User: The target is an ArsC/Spx/MgsR family protein from Vitreoscilla.

Target sequence: MKYRYYHNEACSKSRAALALLTAAGVSVECVRYLEQVPTAAEIVGLAQRLAVPVHELVRSNEAEYAEFAHIDVGDDAAWAAAIQAQPRLLQRPILLNDVSAVICRPPELALTWLAQQGHERA

Starting nanobody, numbered sequentially: EVQLQASGGGLVQAGGSLRLSCAASRSLSDFLLMGWYRQAPGKQRELVASIILNDMTFYPDSVKGRFAISRDNAENTVYLQMNSLKPEDTAVYYCNTIDSPLEEFWGQGTQVTVSS

Predicted structure:
């Protein structure tokens, strides 16, 4: 099974969850989303895998949030565009496969989520 | 504070089997992850098996299908069953754990020597 991991090296929780994945022996395709910015469509896809509105992926404590604070929290397309425009807004880390995702806050949720993915050619 | 005691190493002929044990001083339910590593002289330490919640397990290709990690919560012990052993499996084997506040604990090593 292929895993992707949205990573920020400056974030202690992102480093900790990645270290747990490494210690478990799990390989991930690491996406440094501040450098390789996800498209609005990819951001909608993250929210769908998380089964949450896109606004749940938004870090409202970032200074960049104020520019978009007028957007209806239910407007997924507008918030996905906002995150694409200001990727610092994206909550991290996010671990995902083709069908689901988890925000690894706290970091141990990376392992809890993996345990739920079933055992196949680990 | 966690004590891990690894045992069960020894000398075995190629094709043979060994079972390693790692006894923990605390309930295994306290740990997010338990693993077995090995280190041959002059080589970097490498992961050979891990077990996480719900007994989900992981193995590198070099040992997949030959090694099996398991645990016994009643005995506070993690096992590594090693089958079809090859001379390149010769190493010191270590167990480790990571707990909820993400502290890492290591056991002392147990030597496995596989002769041709």
């Amino acid at each position: 099974m292929k895993y992707r991991y949205y990573h920020n090296e400056a974030c202690s929780k992102s480093r900790a969850a990645l270290a747990l994945l490494t210690a478990a022996g799990v390989s991930v395709e690491c996406v440094r989303y501040l450098e390789q910015v996800p498209t609005a469509a990819e951001i909608v896809g993250l929210a769908q895998r998380l089964a949450v509105p896109v606004h749940e992926l938004v870090r409202s404590n970032e200074a960049e949030y104020a520019e978009f604070a007028h957007i209806d929290v239910g407007d997924d397309a507008a918030w996905a565009a906002a995150i694409q425009a200001q990727p610092r807004l994206l909550q991290r880390p996010i671990l995902l496969n083709d069908v689901s995702a988890v925000i690894c806050r706290p970091p141990e949720l990376a392992l809890t989520w993996l345990a739920q993915q079933g055992h196949e050619r680990a | 504070e966690v004590q891990l005691q690894a045992s069960g190493g020894g000398l075995v002929q190629a094709g043979g089997s060994l079972r390693l044990s790692c006894a923990a001083s605390r309930s295994l339910s306290d740990f997010l992850l338990m693993g077995w590593y090995r280190q041959a002289p002059g080589k970097q330490r490498e992961l050979v098996a891990s077990i996480i919640l719900n007994d989900m397990t992981f193995y590198p290709d070099s040992v997949k299908g030959r090694f099996a990690i398991s645990r016994d919560n009643a005995e506070n012990t993690v096992y590594l069953q090693m089958n079809s052993l090859k001379p390149e499996d010769t190493a010191v084997y270590y167990c480790n754990t990571i707990d909820s506040p993400l502290e890492e604990f290591w056991g002392q090593g147990t030597q496995v020597t596989v002769s041709s």

Expert: All structures, and all verdicts on whether binding rises, falls or holds, are computed rather than measured.

User: Round 1 is L53G+F58T+L102F. In the binder's CDR2, L53 rests on target T112 and F58 on V26 and L114. In CDR3, L102 meets target L20 and P107. Better, worse or tie?

Expert: Predicted to be far worse, with no reliable pose. Shrinking two hydrophobic side chains may strip away packing, though the three mutations cannot be separated. The starting design remains the template.

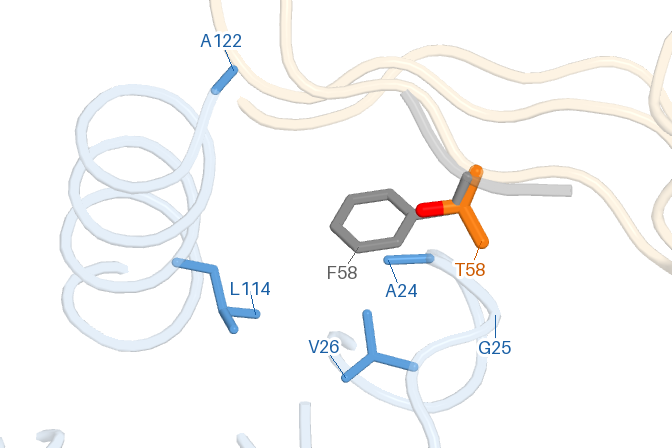
F58T near target V26 and L114, with the old side chain gray, the new one orange and target residues blue. In every panel, a dashed line is a polar contact in that particular model; the description keeps to bonds found in a majority of the models.

User: Rate M56Q+S100K+L102F. M56 in CDR2 lies against target L114, A115, G118 and H119, S100 in CDR3 grazes E108, and L102 meets L20 and P107.

Expert: Very harmful, most likely: the model finds no convincing complex. Glutamine puts a polar amide on a largely nonpolar patch, which may hurt. Lysine could in principle pair with target E108, but nothing shows that it does.

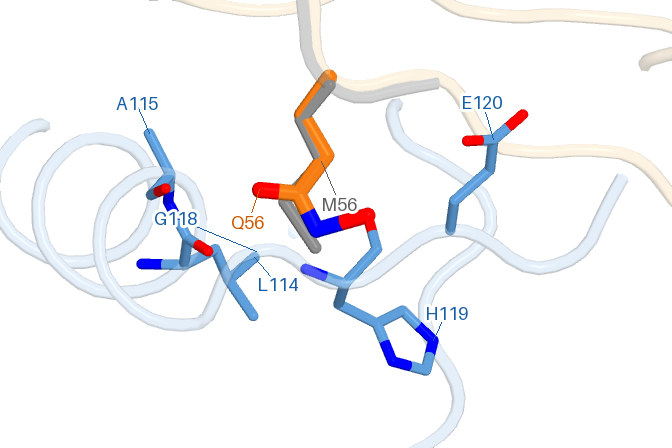
M56Q beside target L114, A115, G118 and H119.

User: Which way does binding move with T57L+F58L+S100K? T57 in CDR2 has no steady contact, F58 covers target V26 and L114, and S100 brushes E108.

Expert: Sharply downward in the prediction, and the binding mode becomes uncertain. Leucine keeps position 58 hydrophobic but lacks the ring's broad face, so it may cover the patch poorly. Either companion mutation could also contribute.

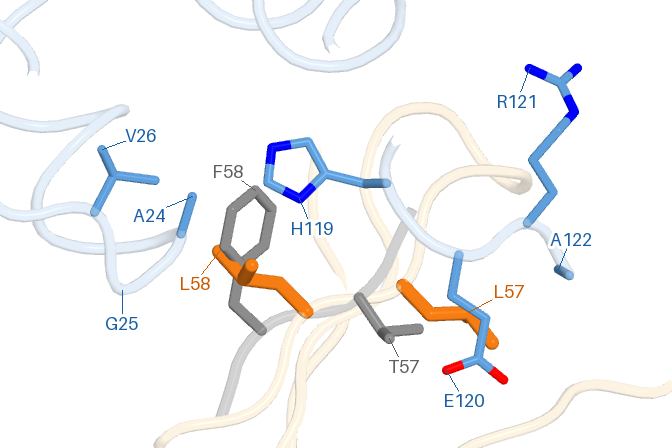
F58L and T57L near target V26, H119 and E120.

User: Does S50V+M56L+I98M favour or disfavour binding? S50 in CDR2 sits on target A24 and hydrogen-bonds to its backbone. M56 contacts L114, A115, G118 and H119, and I98 in CDR3 leans on L20.

Expert: It strongly disfavours predicted binding, leaving no dependable pose. Valine has no hydroxyl to offer the target backbone, a plausible cost, although the other two swaps also alter packing shapes.

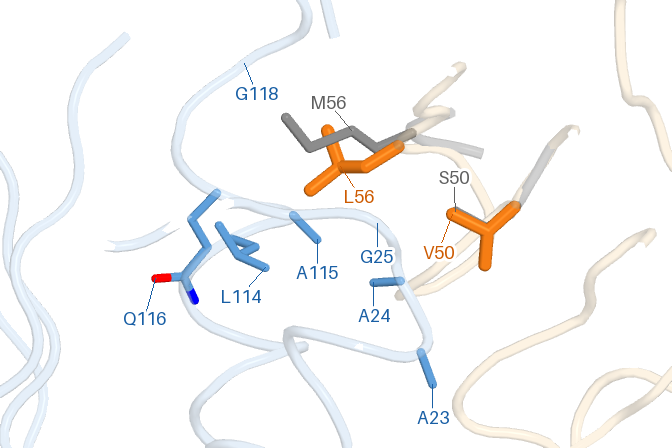
M56L and S50V with target A24, L114 and A115.

User: L33I+M56S+L102K: good idea or bad? L33 in CDR1 touches target A23 and A24, M56 the patch around A115, and L102 both L20 and P107.

Expert: Bad idea by the prediction; binding drops steeply and the nanobody has no clear placement. Serine gives up most of methionine's nonpolar surface, which may matter, but all three contact sites change at once.

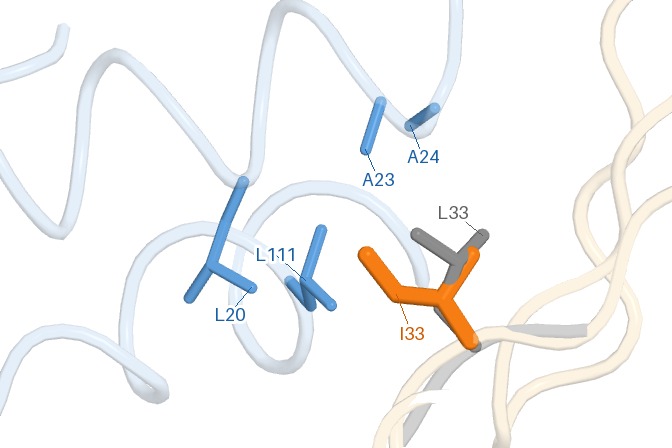
L33I facing target L20, A23, A24 and L111.

User: Tag N54M+M56V as better, worse or tie. N54 in CDR2 only skims target A115, while M56 spans L114, A115, G118 and H119.

Expert: Better, as computed. M54 lightly touches target A115 and R121, and V56 packs against A115 and H119. Position 56 reaches fewer residues, so the gain may come from a compact side chain letting CDR2 settle against the target's C-terminal tail. Neither mutation earns the credit alone, and both enter the template.

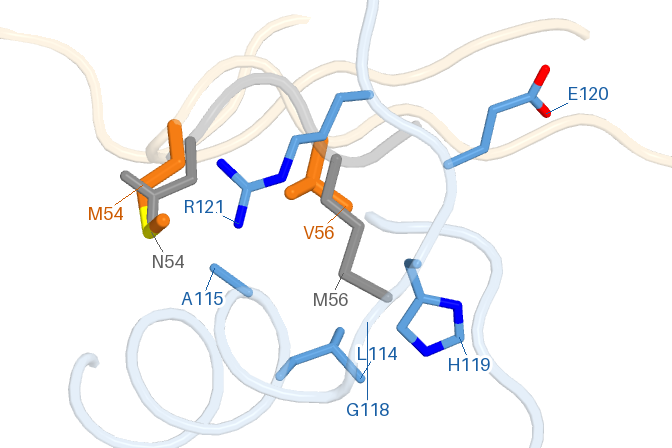
M56V and N54M near target A115, H119 and R121.

User: Rate L33Y+I51P+L53I. In this template, L33 contacts target A23, A24 and L111, I51 in CDR2 grazes A122, and L53 rests on T112 and A115.

Expert: Probably severely harmful, with no trustworthy complex. Tyrosine may be too large for the space against the target's helices, and proline removes a backbone NH and could distort the start of CDR2.

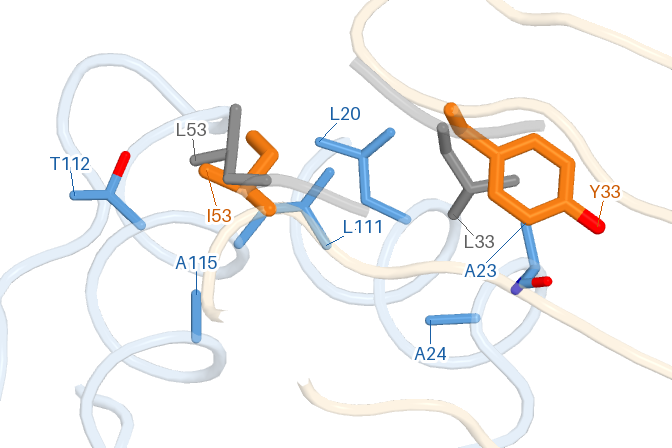
L33Y and L53I with target A23, A24, L111 and T112.

User: Give the direction for L33G+D55E. L33 sits against target A23, A24 and L111. D55 in CDR2 shares a backbone-to-backbone hydrogen bond with A122.

Expert: Far downward, in the model, which cannot place the binder with confidence. Glutamate retains the charge and backbone groups of aspartate, so suspicion falls on glycine, which probably leaves a cavity at a hydrophobic contact.

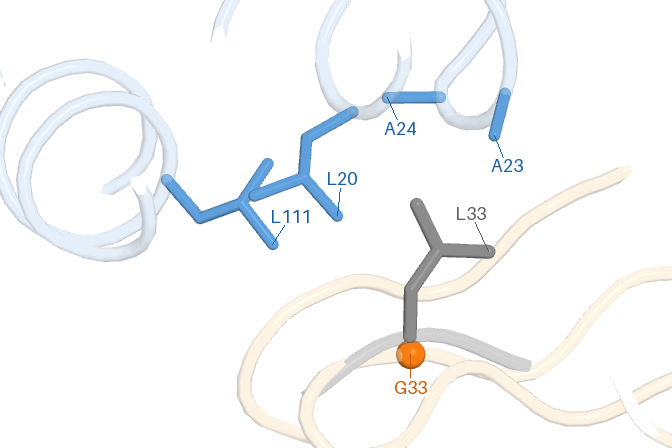
L33G opposite target A23, A24 and L111.

User: Comment on L53R+F58L+S100A. L53 touches target T112 and A115, F58 now covers V26, L114 and H119, and S100 barely reaches E108.

Expert: It is expected to disfavour binding heavily, and no firm pose emerges. Arginine brings bulk and charge to a close contact. F58L also appears in a second poor variant, suggesting that the ring matters without proving it.

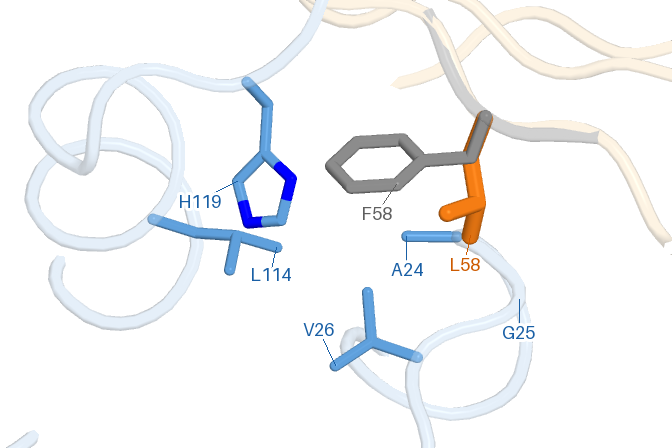
F58L beside target V26, L114 and H119.

User: Is D55E+S100T a good idea? D55 bonds to target A122 through the backbone, and S100 just brushes E108.

Expert: Neither good nor bad, really; predicted binding holds about steady. E55 keeps the backbone bond and adds a salt bridge to target R121, T100 still grazes E108, and binder I51 now packs against A122. The salt bridge may be too exposed to water to add much. The template stays, and this tolerance of E55 points further toward L33G as the problem in round 8.

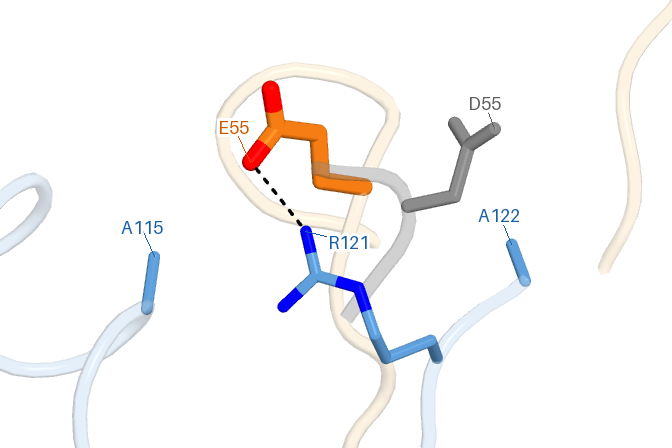
D55E near target R121 and A122.

User: Better, worse or tie for I52L+D55M+T57R? I52 in CDR2 lies on target L114 and A115, and D55 bonds to A122. T57 now touches A122 and hydrogen-bonds to the backbone of E120, partly through its own backbone.

Expert: Much worse, by prediction, with no settled arrangement. Arginine loses the threonine hydroxyl and may upset the pairing with the target's tail, while leucine reshapes a hydrophobic contact.

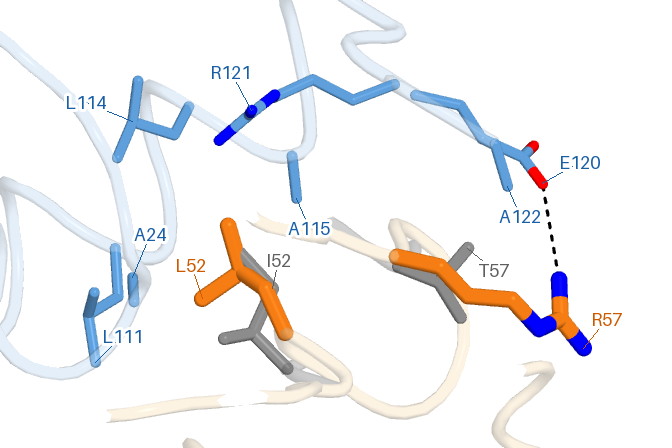
I52L and T57R with target L114, A115, E120 and A122.

User: Rate I51T+I52L. I51 has only a glancing contact with target A122, and I52 presses on L114 and A115.

Expert: Most likely very harmful; the modelled pose is unreliable. I52L is shared with the previous round, hinting that isoleucine's branching near the backbone suits this spot. A polar threonine at 51 could also unsettle the loop's support.

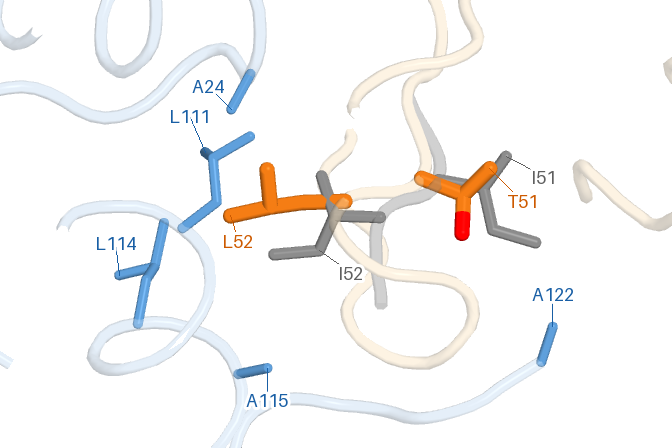
I52L and I51T near target L114, A115 and A122.

User: Which direction for I52W+M54A+D55R? I52 contacts target L114 and A115, M54 skims A115 and R121, and D55 bonds to the backbone of A122.

Expert: Steeply downward, as modelled, without a credible docking. Tryptophan may overfill the space against the helix, and arginine puts a positive charge near target R121.

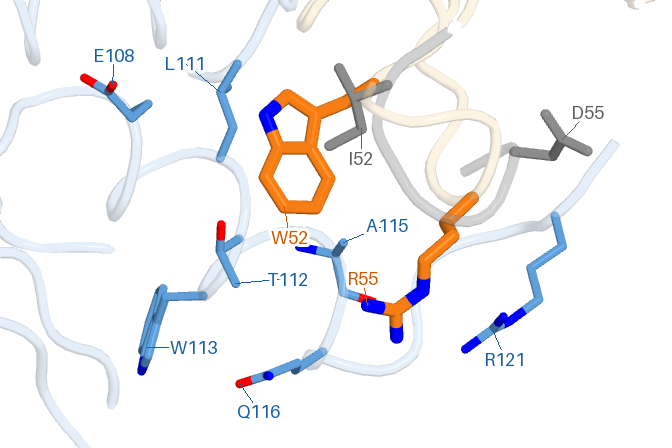
I52W and D55R with target L111, A115 and R121.

User: Does L33V+I98V+S100T favour binding or not? L33 meets target A23, A24 and L111, I98 leans on L20, and S100 grazes E108.

Expert: It favours binding in the prediction. V33 keeps target A23 and L111, V98 lightly touches L20 and A23, and T100 still grazes E108. Binder L32 gains L20, while binder L102 trades P107 for A16. Slightly smaller hydrophobic side chains may let the loops reseat on the helix carrying target L20. S100T accompanied a tie earlier, so the valines are the likelier cause. All three join the template.

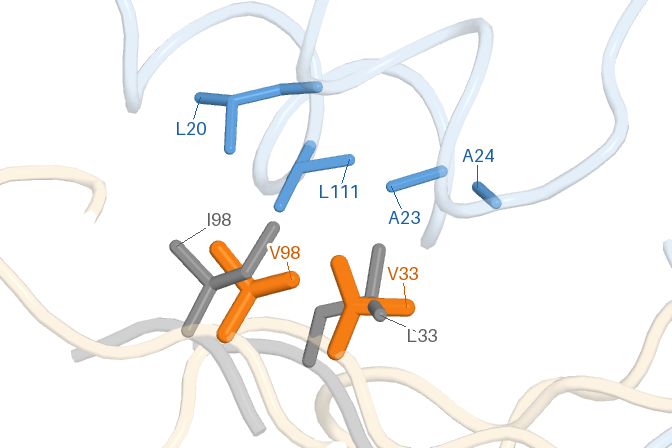
L33V and I98V against target L20, A23 and L111.

User: Good idea or bad: L53V+L102D+E104Q? L53 now touches target L111, T112 and A115, and L102 touches A16 and L20. E104 in CDR3 has no lasting contact.

Expert: Good idea; predicted affinity rises. V53 retains only target T112, and neither D102 nor Q104 holds a steady contact. Binder P101 now packs on target A16 and L20, apparently taking over from L102 as CDR3 shifts. That could offset the lost leucine, but the contacts do not clearly explain the gain. This variant becomes the template.

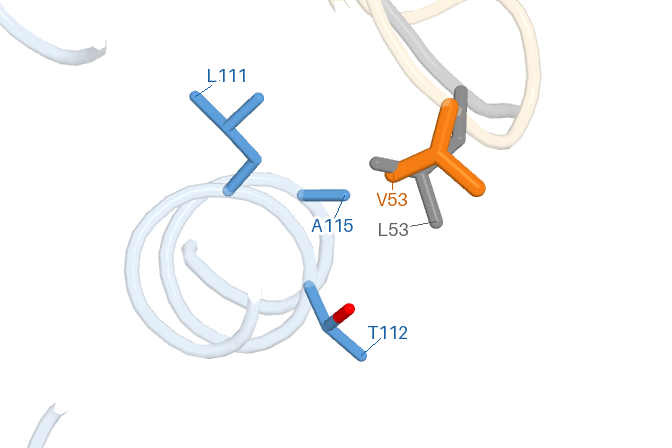
L53V beside target L111, T112 and A115.

User: Tag I51L+V53A+F58P. I51 brushes target A122, V53 rests on T112, and F58 covers V26, L114 and H119.

Expert: Far worse in the computation, with no well-defined complex. Proline removes the aromatic ring and may disrupt the strand next to binder T57, while alanine offers target T112 less surface. The template is unchanged.

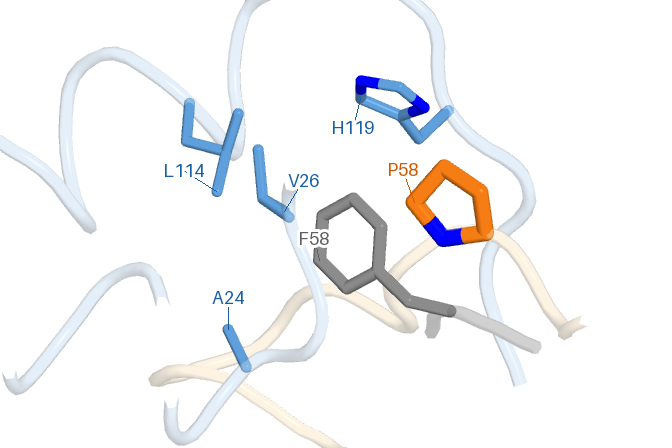
F58P near target V26, L114 and H119.

User: Which design comes out best, and what does this target want?

Expert: The round 15 design, carrying L33V+L53V+N54M+M56V+I98V+S100T+L102D+E104Q, has a confidently modelled interface and is predicted to bind far better than the start.

Final sequence: EVQLQASGGGLVQAGGSLRLSCAASRSLSDFLVMGWYRQAPGKQRELVASIIVMDVTFYPDSVKGRFAISRDNAENTVYLQMNSLKPEDTAVYYCNTVDTPDEQFWGQGTQVTVSS

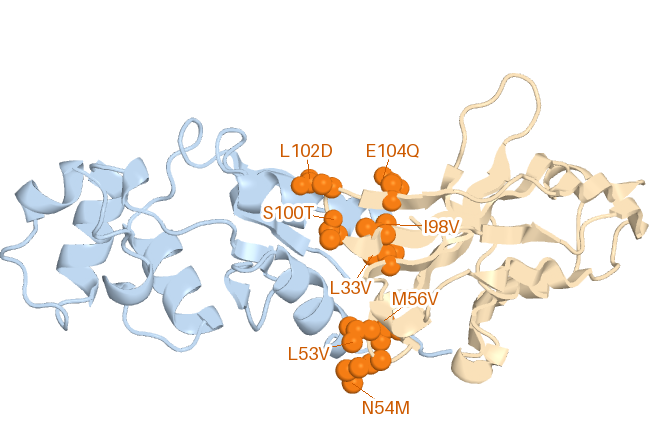
The final complex, with the target pale blue, the binder pale orange and side chains that differ from the start as orange spheres.

The predictions favour modest hydrophobic side chains against the target's helices. Binder V33 covers target A23 and L111, binder I52 covers L111, L114 and A115, and binder V53 meets T112. Binder L32 and P101 share target L20, and binder F58 lays its ring across target V26, L114 and H119.

Polar anchoring goes to the target's backbone: binder S50 bonds to A24, and binder D55 and T57 pair with the tail at A122 and E120. Between the last two, a compact V56 packs on target A115, H119 and R121, with binder M54 also on R121. Either acidic residue appears acceptable at 55, and 102 need not be hydrophobic once P101 covers its patch.

Every variant replacing S50, I51, I52, T57 or F58 fares much worse, though always alongside other mutations. The predictions favour keeping those residues and avoiding glycine at 33 or 53, large aromatics at 33 or 52, prolines at 51 or 58, and added positive charges in CDR2.